User: How can an antibody grip a site where aromatic and aliphatic side chains sit among charges of both signs? The target is a putative quorum-sensing-regulated virulence factor from Bacteroidia, possibly a single domain of it.

Target sequence: MSKGRYDNDEMPFGKHRGTKMANVPAQYLKYIYDEGIVSIKRWNDVYWYIRDNMDAIEKELNEQKS

Starting antibody Fv: VH: QVQLVQSGAEVKKPGSSVKVSCKASGGSIRDYAISWVRQAPGQGLEWMGGIVLFYEIINYAQKFQGRVTITADESSAYMELSSLRSEDTAVYYCATKPVSRPRFPFQYWGQGTLVTVSS VL: DIQMTQSPSTLSASVGDRVTITCRASQNINNNLAWYQQKPGKAPNLLIYKASSLYTGVPSRFSGSGSGTEFTLTISSLQPDDLATYYCQQARFLTTFGQGTKVEVK

Predicted complex (target, then binder):
Amino acid sequence: MSKGRYDNDEMPFGKHRGTKMANVPAQYLKYIYDEGIVSIKRWNDVYWYIRDNMDAIEKELNEQKS
Amino acid sequence: QVQLVQSGAEVKKPGSSVKVSCKASGGSIRDYAISWVRQAPGQGLEWMGGIVLFYEIINYAQKFQGRVTITADESSAYMELSSLRSEDTAVYYCATKPVSRPRFPFQYWGQGTLVTVSS
Amino acid sequence: DIQMTQSPSTLSASVGDRVTITCRASQNINNNLAWYQQKPGKAPNLLIYKASSLYTGVPSRFSGSGSGTEFTLTISSLQPDDLATYYCQQARFLTTFGQGTKVEVK
Repeated sequence: MSKGRYDNDEMPFGKHRGTKMANVPAQYLKYIYDEGIVSIKRWNDVYWYIRDNMDAIEKELNEQKS
Repeated sequence: QVQLVQSGAEVKKPGSSVKVSCKASGGSIRDYAISWVRQAPGQGLEWMGGIVLFYEIINYAQKFQGRVTITADESSAYMELSSLRSEDTAVYYCATKPVSRPRFPFQYWGQGTLVTVSS
Repeated sequence: DIQMTQSPSTLSASVGDRVTITCRASQNINNNLAWYQQKPGKAPNLLIYKASSLYTGVPSRFSGSGSGTEFTLTISSLQPDDLATYYCQQARFLTTFGQGTKVEVK
């Protein structure tokens, strides 16, 4: 399973459904991960995308702080 | 400090549907994830599903997938359960947790709505 | 889904007793566990979050401990107001509750 497999794929549900995964806001991805909305058993491919990109997601969130 | 007030008790026949409402006051629905939790007489708590209006997320427990519909507007959340059976007799609660605090538990609960399904 | 198993199912105790209720998760949930108290005819009330943090207004005789898969709720000196059913709930994944522990007067 590679990180690149999902960059051009569309977010399959929620507020950002249809947005390419690379363009889904980091805050949204962190929320669905932290709340268990995605998991090994539920939206598995999205779960792995977030896990594989967590360093970049957290970096983006930290850079957005004022 | 959100307060949740639910619609009144209902008596239903098997095969019908019920729609329970949960009105929020003292806060904005968009600040909360709203869940529905039921409790059959003498039984424990069972999560049915939830909605996060701010993020446009709706999740259902697998057991209820296909029978439950959860919606919300700016002031209220709604839960509709279809194809009712006697086993669906329960008190139905709405409960909230803040969108801003990930993994926080349910801090505010509605008073519960008794739904009785009898032939 | 994560299974939450409470023990005991029913507990008889006297006022003043130390009461301990346990909750076991089928998978590691770190410290993402909550405890609720429920009295007959009423909605549950949050007691403990993050395994050991007391929710606002909860008496200090309530405490929680544990991490990973094993958790406890302790009432240091049981009061009449504490006679209720107690539920654990995991908050790491899609919500699940324990089956409950009813605390009765001996």

Advisor: It has to cover nonpolar surface while leaving charged groups with partners or water. All structures and binding outcomes here are computed predictions, not measurements. Numbering runs sequentially along each chain, rather than by an antibody scheme.

At the start, heavy-chain CDR-H2 lies against target Y28, Y31 and I37 and reaches the basic loop residues K15 and R42. CDR-H3 meets target Y31 and the acidic helical pair D34 and E35. Each candidate is compared with the reference, the best design so far.

User: After heavy-chain R103A and light-chain R92S, how well does the antibody bind?

Advisor: Probably better than before, by prediction, so this becomes the reference. In CDR-H3, A103 gives up arginine's contacts with target D34, including a salt bridge, but keeps a backbone hydrogen bond to E35. Position 92, in CDR-L3, only grazes the target either way. However, light-chain F93 gains a backbone bond with target E35 and packing against I37, while heavy-chain P102 reaches target Y31. The loops may settle better, though neither mutation can be credited alone.

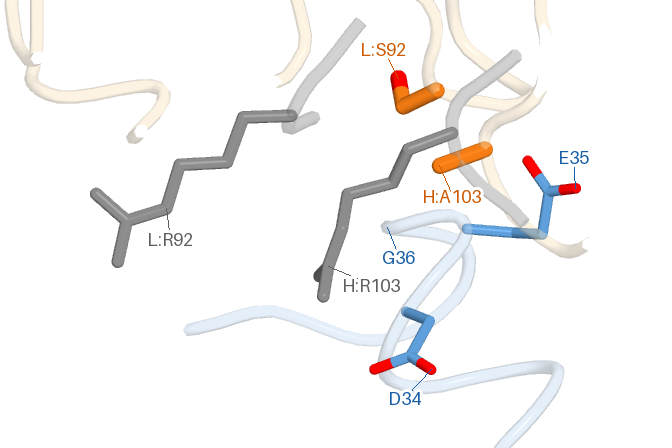
Heavy-chain R103A and light-chain R92S near target D34, E35 and G36, with old side chains gray, new ones orange and target residues blue. The close-ups each come from a single predicted structure, whose polar contacts are dashed; only those that persist from model to model count as bonds in the text.

User: What's the binding outcome of heavy-chain I57V with V99Y?

Advisor: A predicted reduction, so the reference stays. V57 in CDR-H2 still touches target I37, and Y99 in CDR-H3 still touches target Y31. Some packing appears elsewhere, but heavy-chain P102 leaves target Y31 and heavy-chain R30 approaches the like charge of target K15. Either shift could contribute.

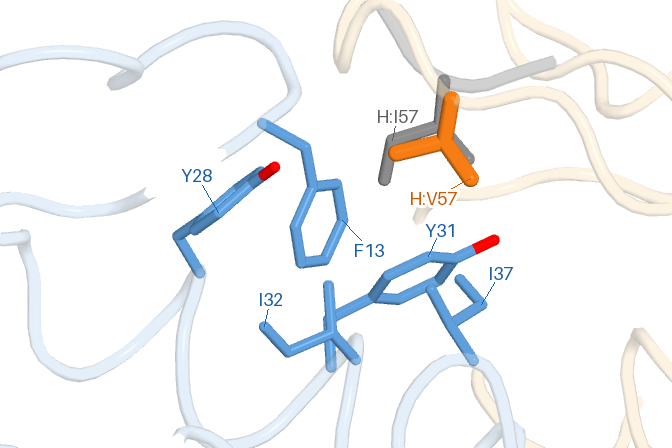
Heavy-chain I57V among target F13, Y28, Y31 and I37.

User: Is the heavy-chain K97E candidate a stronger binder than the reference?

Advisor: No, it is predicted to be weaker, and lysine stays. This CDR-H3 residue forms a salt bridge with target E35. Glutamate puts a negative charge beside that acid, presumably turning attraction into repulsion.

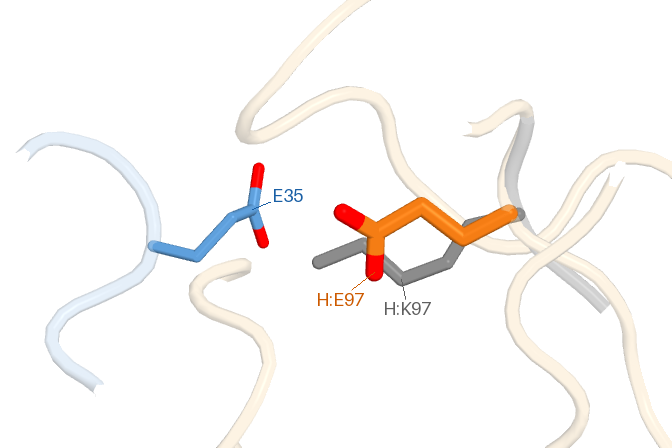
Heavy-chain K97E beside target E35.

User: Evaluate the effect of heavy-chain Y55I on affinity.

Advisor: Predicted affinity falls sharply, and the mutation is dropped. In CDR-H2, Y55 rests against target Y28 and Y31 while its backbone bonds to that of target K15. Isoleucine lacks the flat ring that may suit this aromatic patch, but the candidate cannot be placed reliably on the target, so its contacts are unknown.

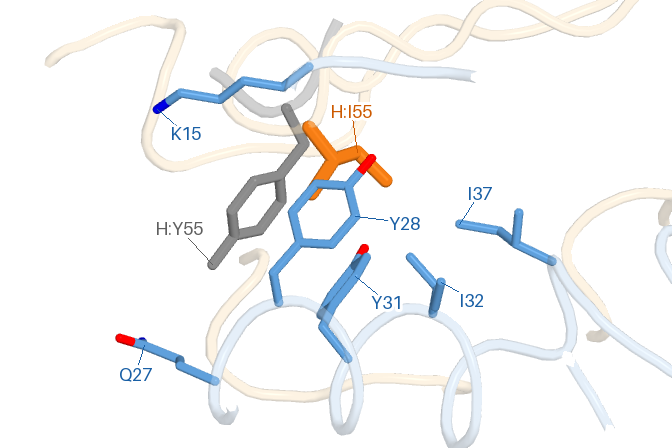
Heavy-chain Y55I with target K15, Y28 and Y31.

User: Would one anticipate heavy-chain Y55V to bind less well than the reference?

Advisor: Yes, much weaker binding is expected, so tyrosine stays. Valine still touches target Y28 and Y31, and heavy-chain I57 gains target F13, but heavy-chain positions 54 and 55 both lose their backbone bonds to target K15. A short side chain branching next to the backbone may seat this loop poorly.

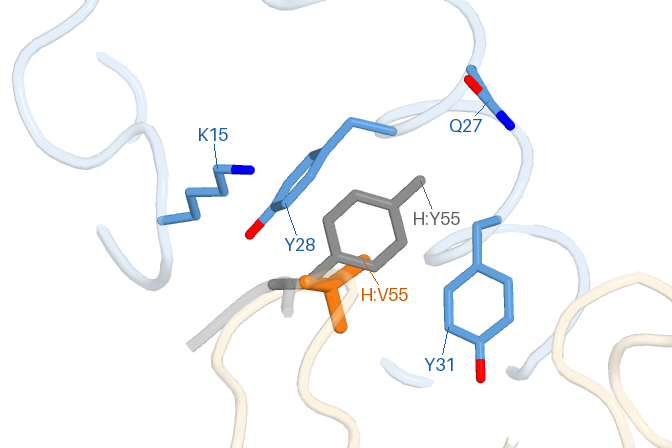
Heavy-chain Y55V near target K15, Q27, Y28 and Y31.

User: How well does the antibody bind after heavy-chain A103M?

Advisor: Probably better, according to the prediction, and the mutation is carried forward. Methionine keeps the backbone bond to target E35 and adds packing against D34. Its flexible, uncharged side chain plausibly covers helix surface that alanine cannot reach.

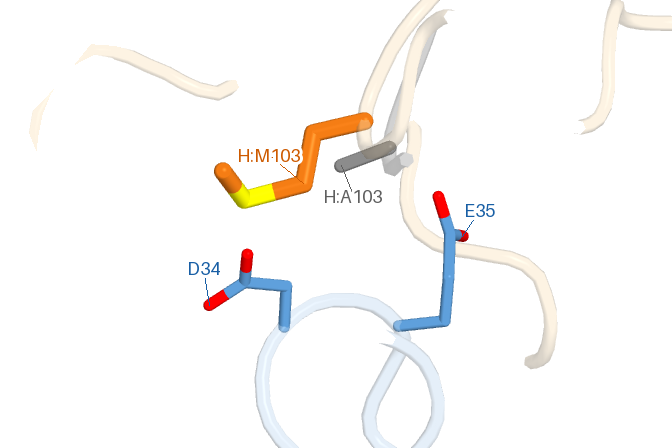
Heavy-chain A103M beside target D34 and E35.

User: What does heavy-chain F54E do to binding?

Advisor: An improvement is predicted, making this the reference. In CDR-H2, phenylalanine offers target K15 only a backbone hydrogen bond, whereas glutamate forms a salt bridge with it. Heavy-chain Y55 also gains a backbone bond to target Y28. Pairing opposite charges is the likely benefit.

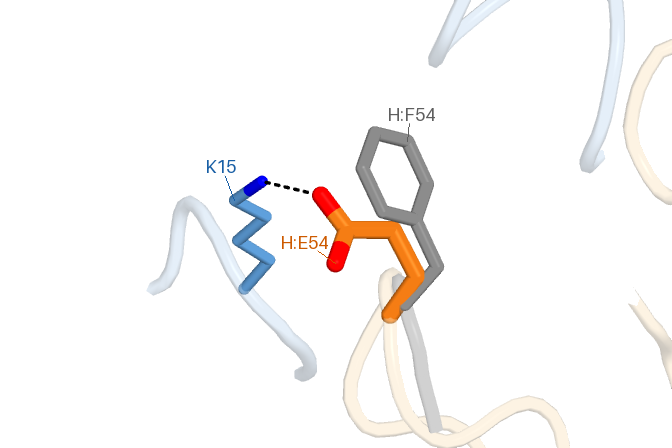
Heavy-chain F54E beside target K15.

User: Does heavy-chain Y55Q make a stronger binder than the reference?

Advisor: No, a weaker one in the model, so it is set aside. Glutamine preserves the backbone bonds to target K15 and Y28 and touches both Y28 and Y31, and the light chain even gains hydrogen bonds. The contacts therefore don't explain the decline. Perhaps a polar amide fits those rings less well than another ring does.

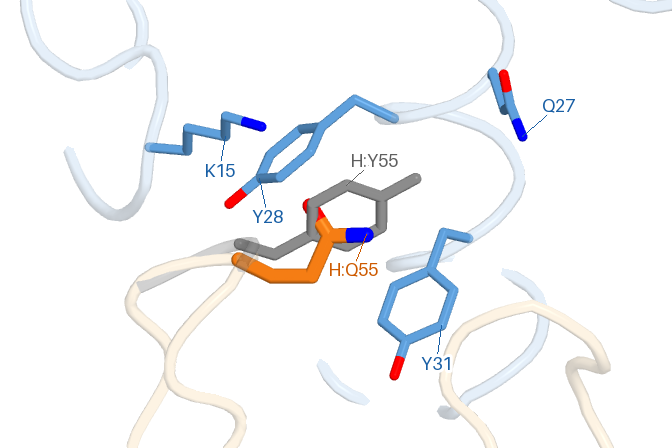
Heavy-chain Y55Q with target K15, Y28 and Y31.

User: How does light-chain N30G affect affinity?

Advisor: It has no discernible effect on computed affinity, and the reference is unchanged. Neither asparagine nor glycine at this CDR-L1 position makes lasting contact with the target.

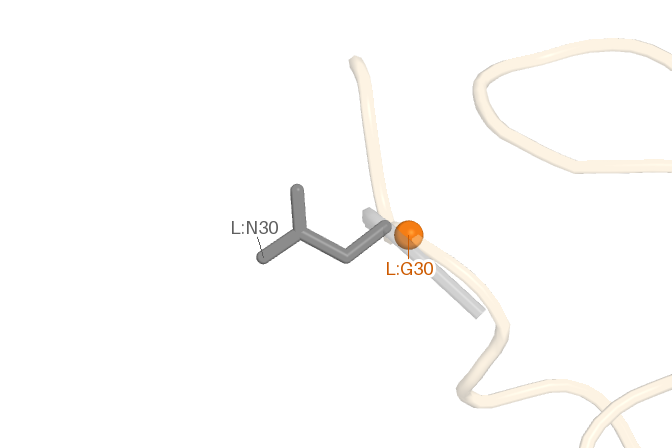
Light-chain N30G, with no target residue near enough to show.

User: Would one expect weaker binding from heavy-chain V99M combined with light-chain N30G and S92Q?

Advisor: No, better binding is expected, and all three enter the reference. Light-chain Q92 keeps serine's packing against target E35 and adds a hydrogen bond to the backbone of D34, plausibly through its longer reach. Heavy-chain M99 touches target Y31, as valine does. Heavy-chain I57 gains target Y28, while heavy-chain P102 loses target Y31 and E35. Since N30G alone is neutral, the other mutations are likelier contributors, but their effects cannot be separated.

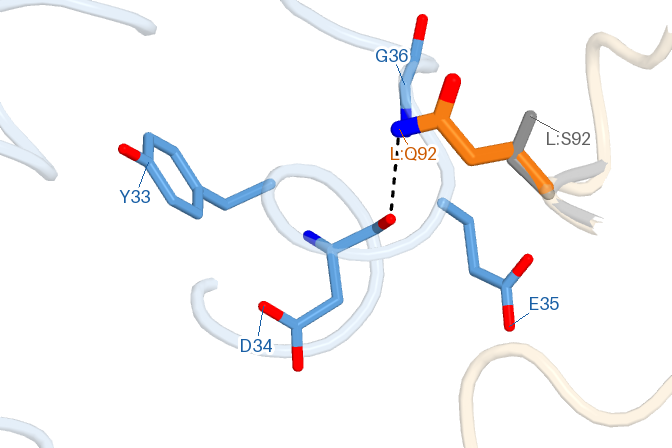
Light-chain S92Q near target Y33, D34, E35 and G36.

User: After heavy-chain E54F, M99V and M103R, how well does it bind?

Advisor: Probably far less well, the prediction says, so these reversions to the starting residues are discarded. F54 trades the salt bridge with target K15 for a backbone bond. V99 still touches target Y31, and R103 adds a bond to the backbone of target D34, while light-chain Q92 loses its own. Heavy-chain Y55 also loses its bond to target Y28. The missing salt bridge probably matters, given the earlier result for F54E alone, but may not explain the whole drop.

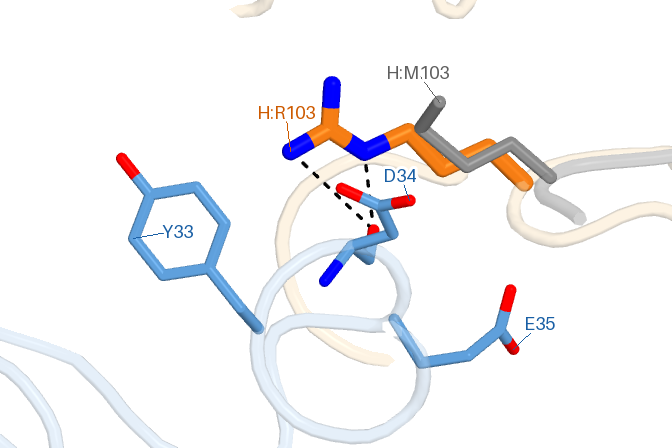
Heavy-chain M103R near target Y33, D34 and E35.

User: What's the outcome of heavy-chain E54Y with light-chain L94A?

Advisor: A large predicted reduction in binding, so neither is kept. Heavy-chain Y54 only brushes target K15, with no salt bridge. In CDR-L3, A94 keeps the backbone bond with target E35 but loses leucine's packing against I37 and R42. A backbone bond to target R42 appears elsewhere, and one to Y28 disappears. Lost charge pairing and lost nonpolar coverage may both count.

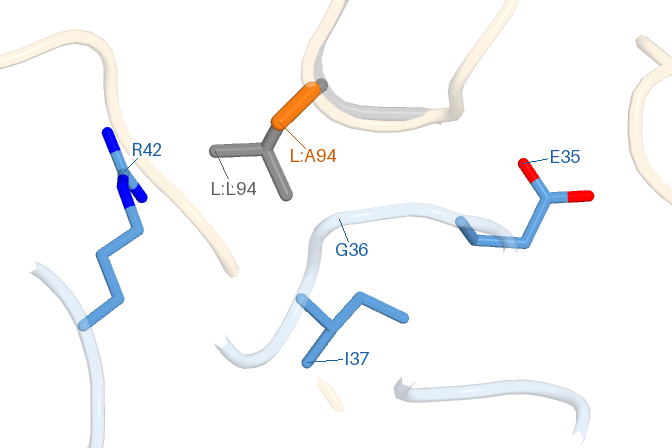
Light-chain L94A near target E35, I37 and R42.

User: Is the candidate with light-chain F93H and L94D stronger than the reference?

Advisor: No, it is modelled as far weaker and is dropped. Both original residues bond to the backbone of target E35 and lie against I37. Their replacements lose those contacts: H93 touches target G36 and hydrogen-bonds to R42, while D94 forms a salt bridge with that arginine. Light-chain Q92 also lets go of target D34 and E35. The new polar pairings apparently cannot replace the loop's backbone bonds and hydrophobic fit.

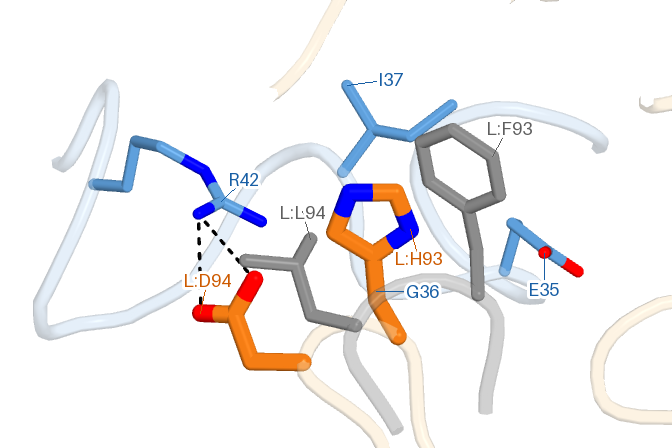
Light-chain F93H and L94D near target E35, G36, I37 and R42, with the old binder overlaid on the new pose.

User: Evaluate heavy-chain Y55M for its effect on affinity.

Advisor: Computed affinity decreases, so tyrosine remains. Methionine keeps the backbone bonds and the contact with target Y28 and Y31, but heavy-chain I57 loses the former tyrosine and heavy-chain M99 the latter. Hydrophobicity alone seems an incomplete substitute for the ring's shape.

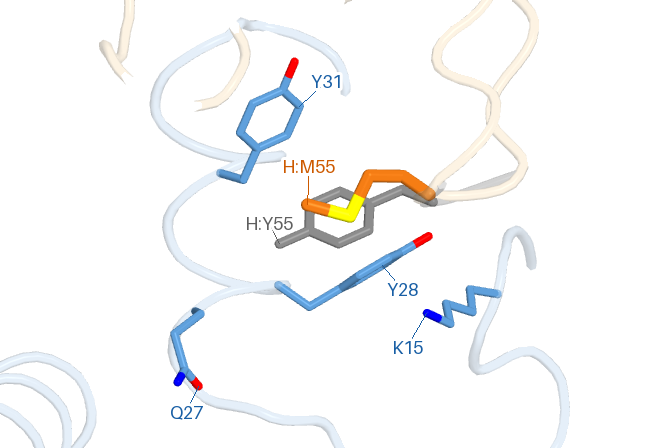
Heavy-chain Y55M beside target K15, Y28 and Y31.

User: Would one anticipate weaker binding with heavy-chain M103H?

Advisor: No, comparable binding is predicted, and the reference stands. Histidine only skims target E35, losing methionine's backbone bond there and its packing against D34. Heavy-chain I57 also leaves target Y28. These losses don't account for an even result, which suggests that methionine's particular contacts are not essential.

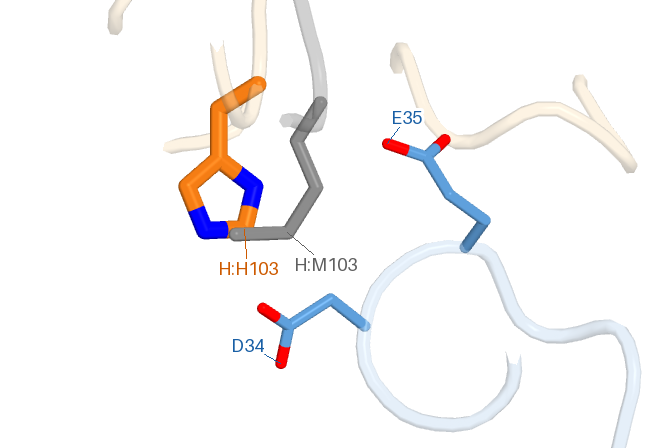
Heavy-chain M103H near target D34 and E35.

User: With heavy-chain N59T and light-chain L94M, how well does it bind?

Advisor: Probably about as well as before, by prediction, so neither is adopted. Position 59 in CDR-H2 gives up only a glancing contact with target I37, and heavy-chain I57 loses target Y28. Light-chain M94 retains the backbone bond with target E35 and packing against R42, while exchanging I37 for G36. Another sizeable nonpolar residue appears tolerable there.

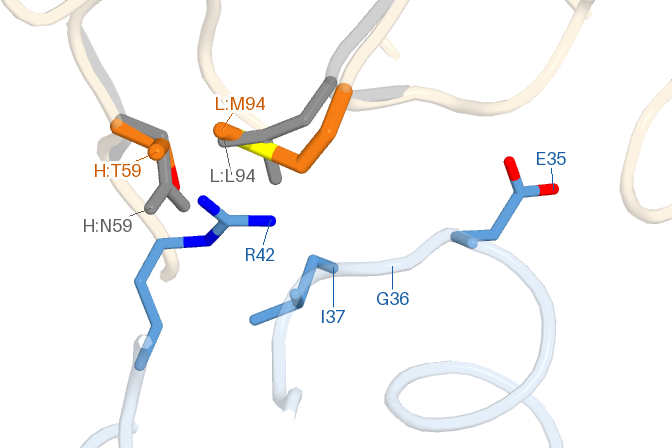
Light-chain L94M and heavy-chain N59T with target E35, G36, I37 and R42.

User: What's the binding outcome of heavy-chain I57L with light-chain Q92G?

Advisor: A predicted reduction, leaving the reference in place. Heavy-chain position 57 shifts from target Y28 and I37 to F13 and Y31, and neighboring CDR-H2 residues lose contacts, despite some gains elsewhere. Light-chain G92 has no side chain to replace glutamine's bond to target D34 or its packing against E35. Either mutation could be responsible.

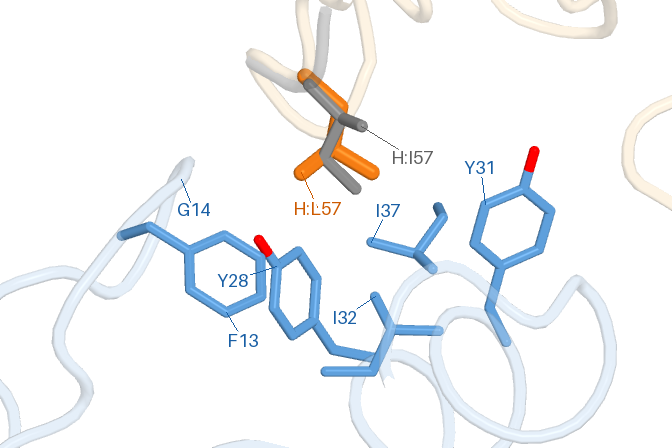
Heavy-chain I57L among target F13, Y28, Y31 and I37.

User: Which design comes out best overall, and what does this target want from a binder?

Advisor: The best carries heavy-chain F54E, V99M and R103M with light-chain N30G and R92Q. It is predicted to bind far better than the start, and its interface is modelled with confidence.

Final sequence: VH: QVQLVQSGAEVKKPGSSVKVSCKASGGSIRDYAISWVRQAPGQGLEWMGGIVLEYEIINYAQKFQGRVTITADESSAYMELSSLRSEDTAVYYCATKPMSRPMFPFQYWGQGTLVTVSS VL: DIQMTQSPSTLSASVGDRVTITCRASQNIGNNLAWYQQKPGKAPNLLIYKASSLYTGVPSRFSGSGSGTEFTLTISSLQPDDLATYYCQQAQFLTTFGQGTKVEVK

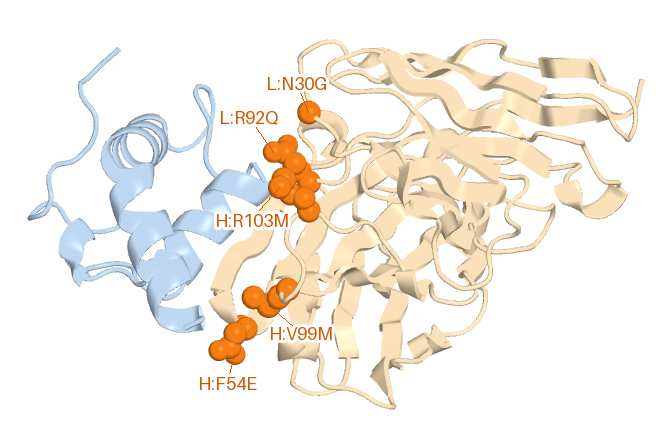
The whole final complex, with the target pale blue, the binder pale orange and side chains that differ from the start as orange spheres.

On the heavy chain, the predictions favor tyrosine at 55 against target Y28 and Y31, surrounded by nonpolar residues at 52, 57 and 99. They favor an acid at heavy-chain 54 for target K15 and lysine at heavy-chain 97 for target E35. Heavy-chain 103 does well with methionine and comparably with histidine.

On the light chain, they favor glutamine at 92, reaching the backbone of target D34, and large nonpolar residues at 93 and 94, whose backbones bond to target E35. That evidence comes from combined mutations.

They argue against replacing heavy-chain Y55, especially with valine or isoleucine, placing an acid beside target E35, or making light-chain 93 and 94 polar together. A salt bridge is no guarantee: the favored charge pairs are those that coexist with the surrounding packing and backbone bonds.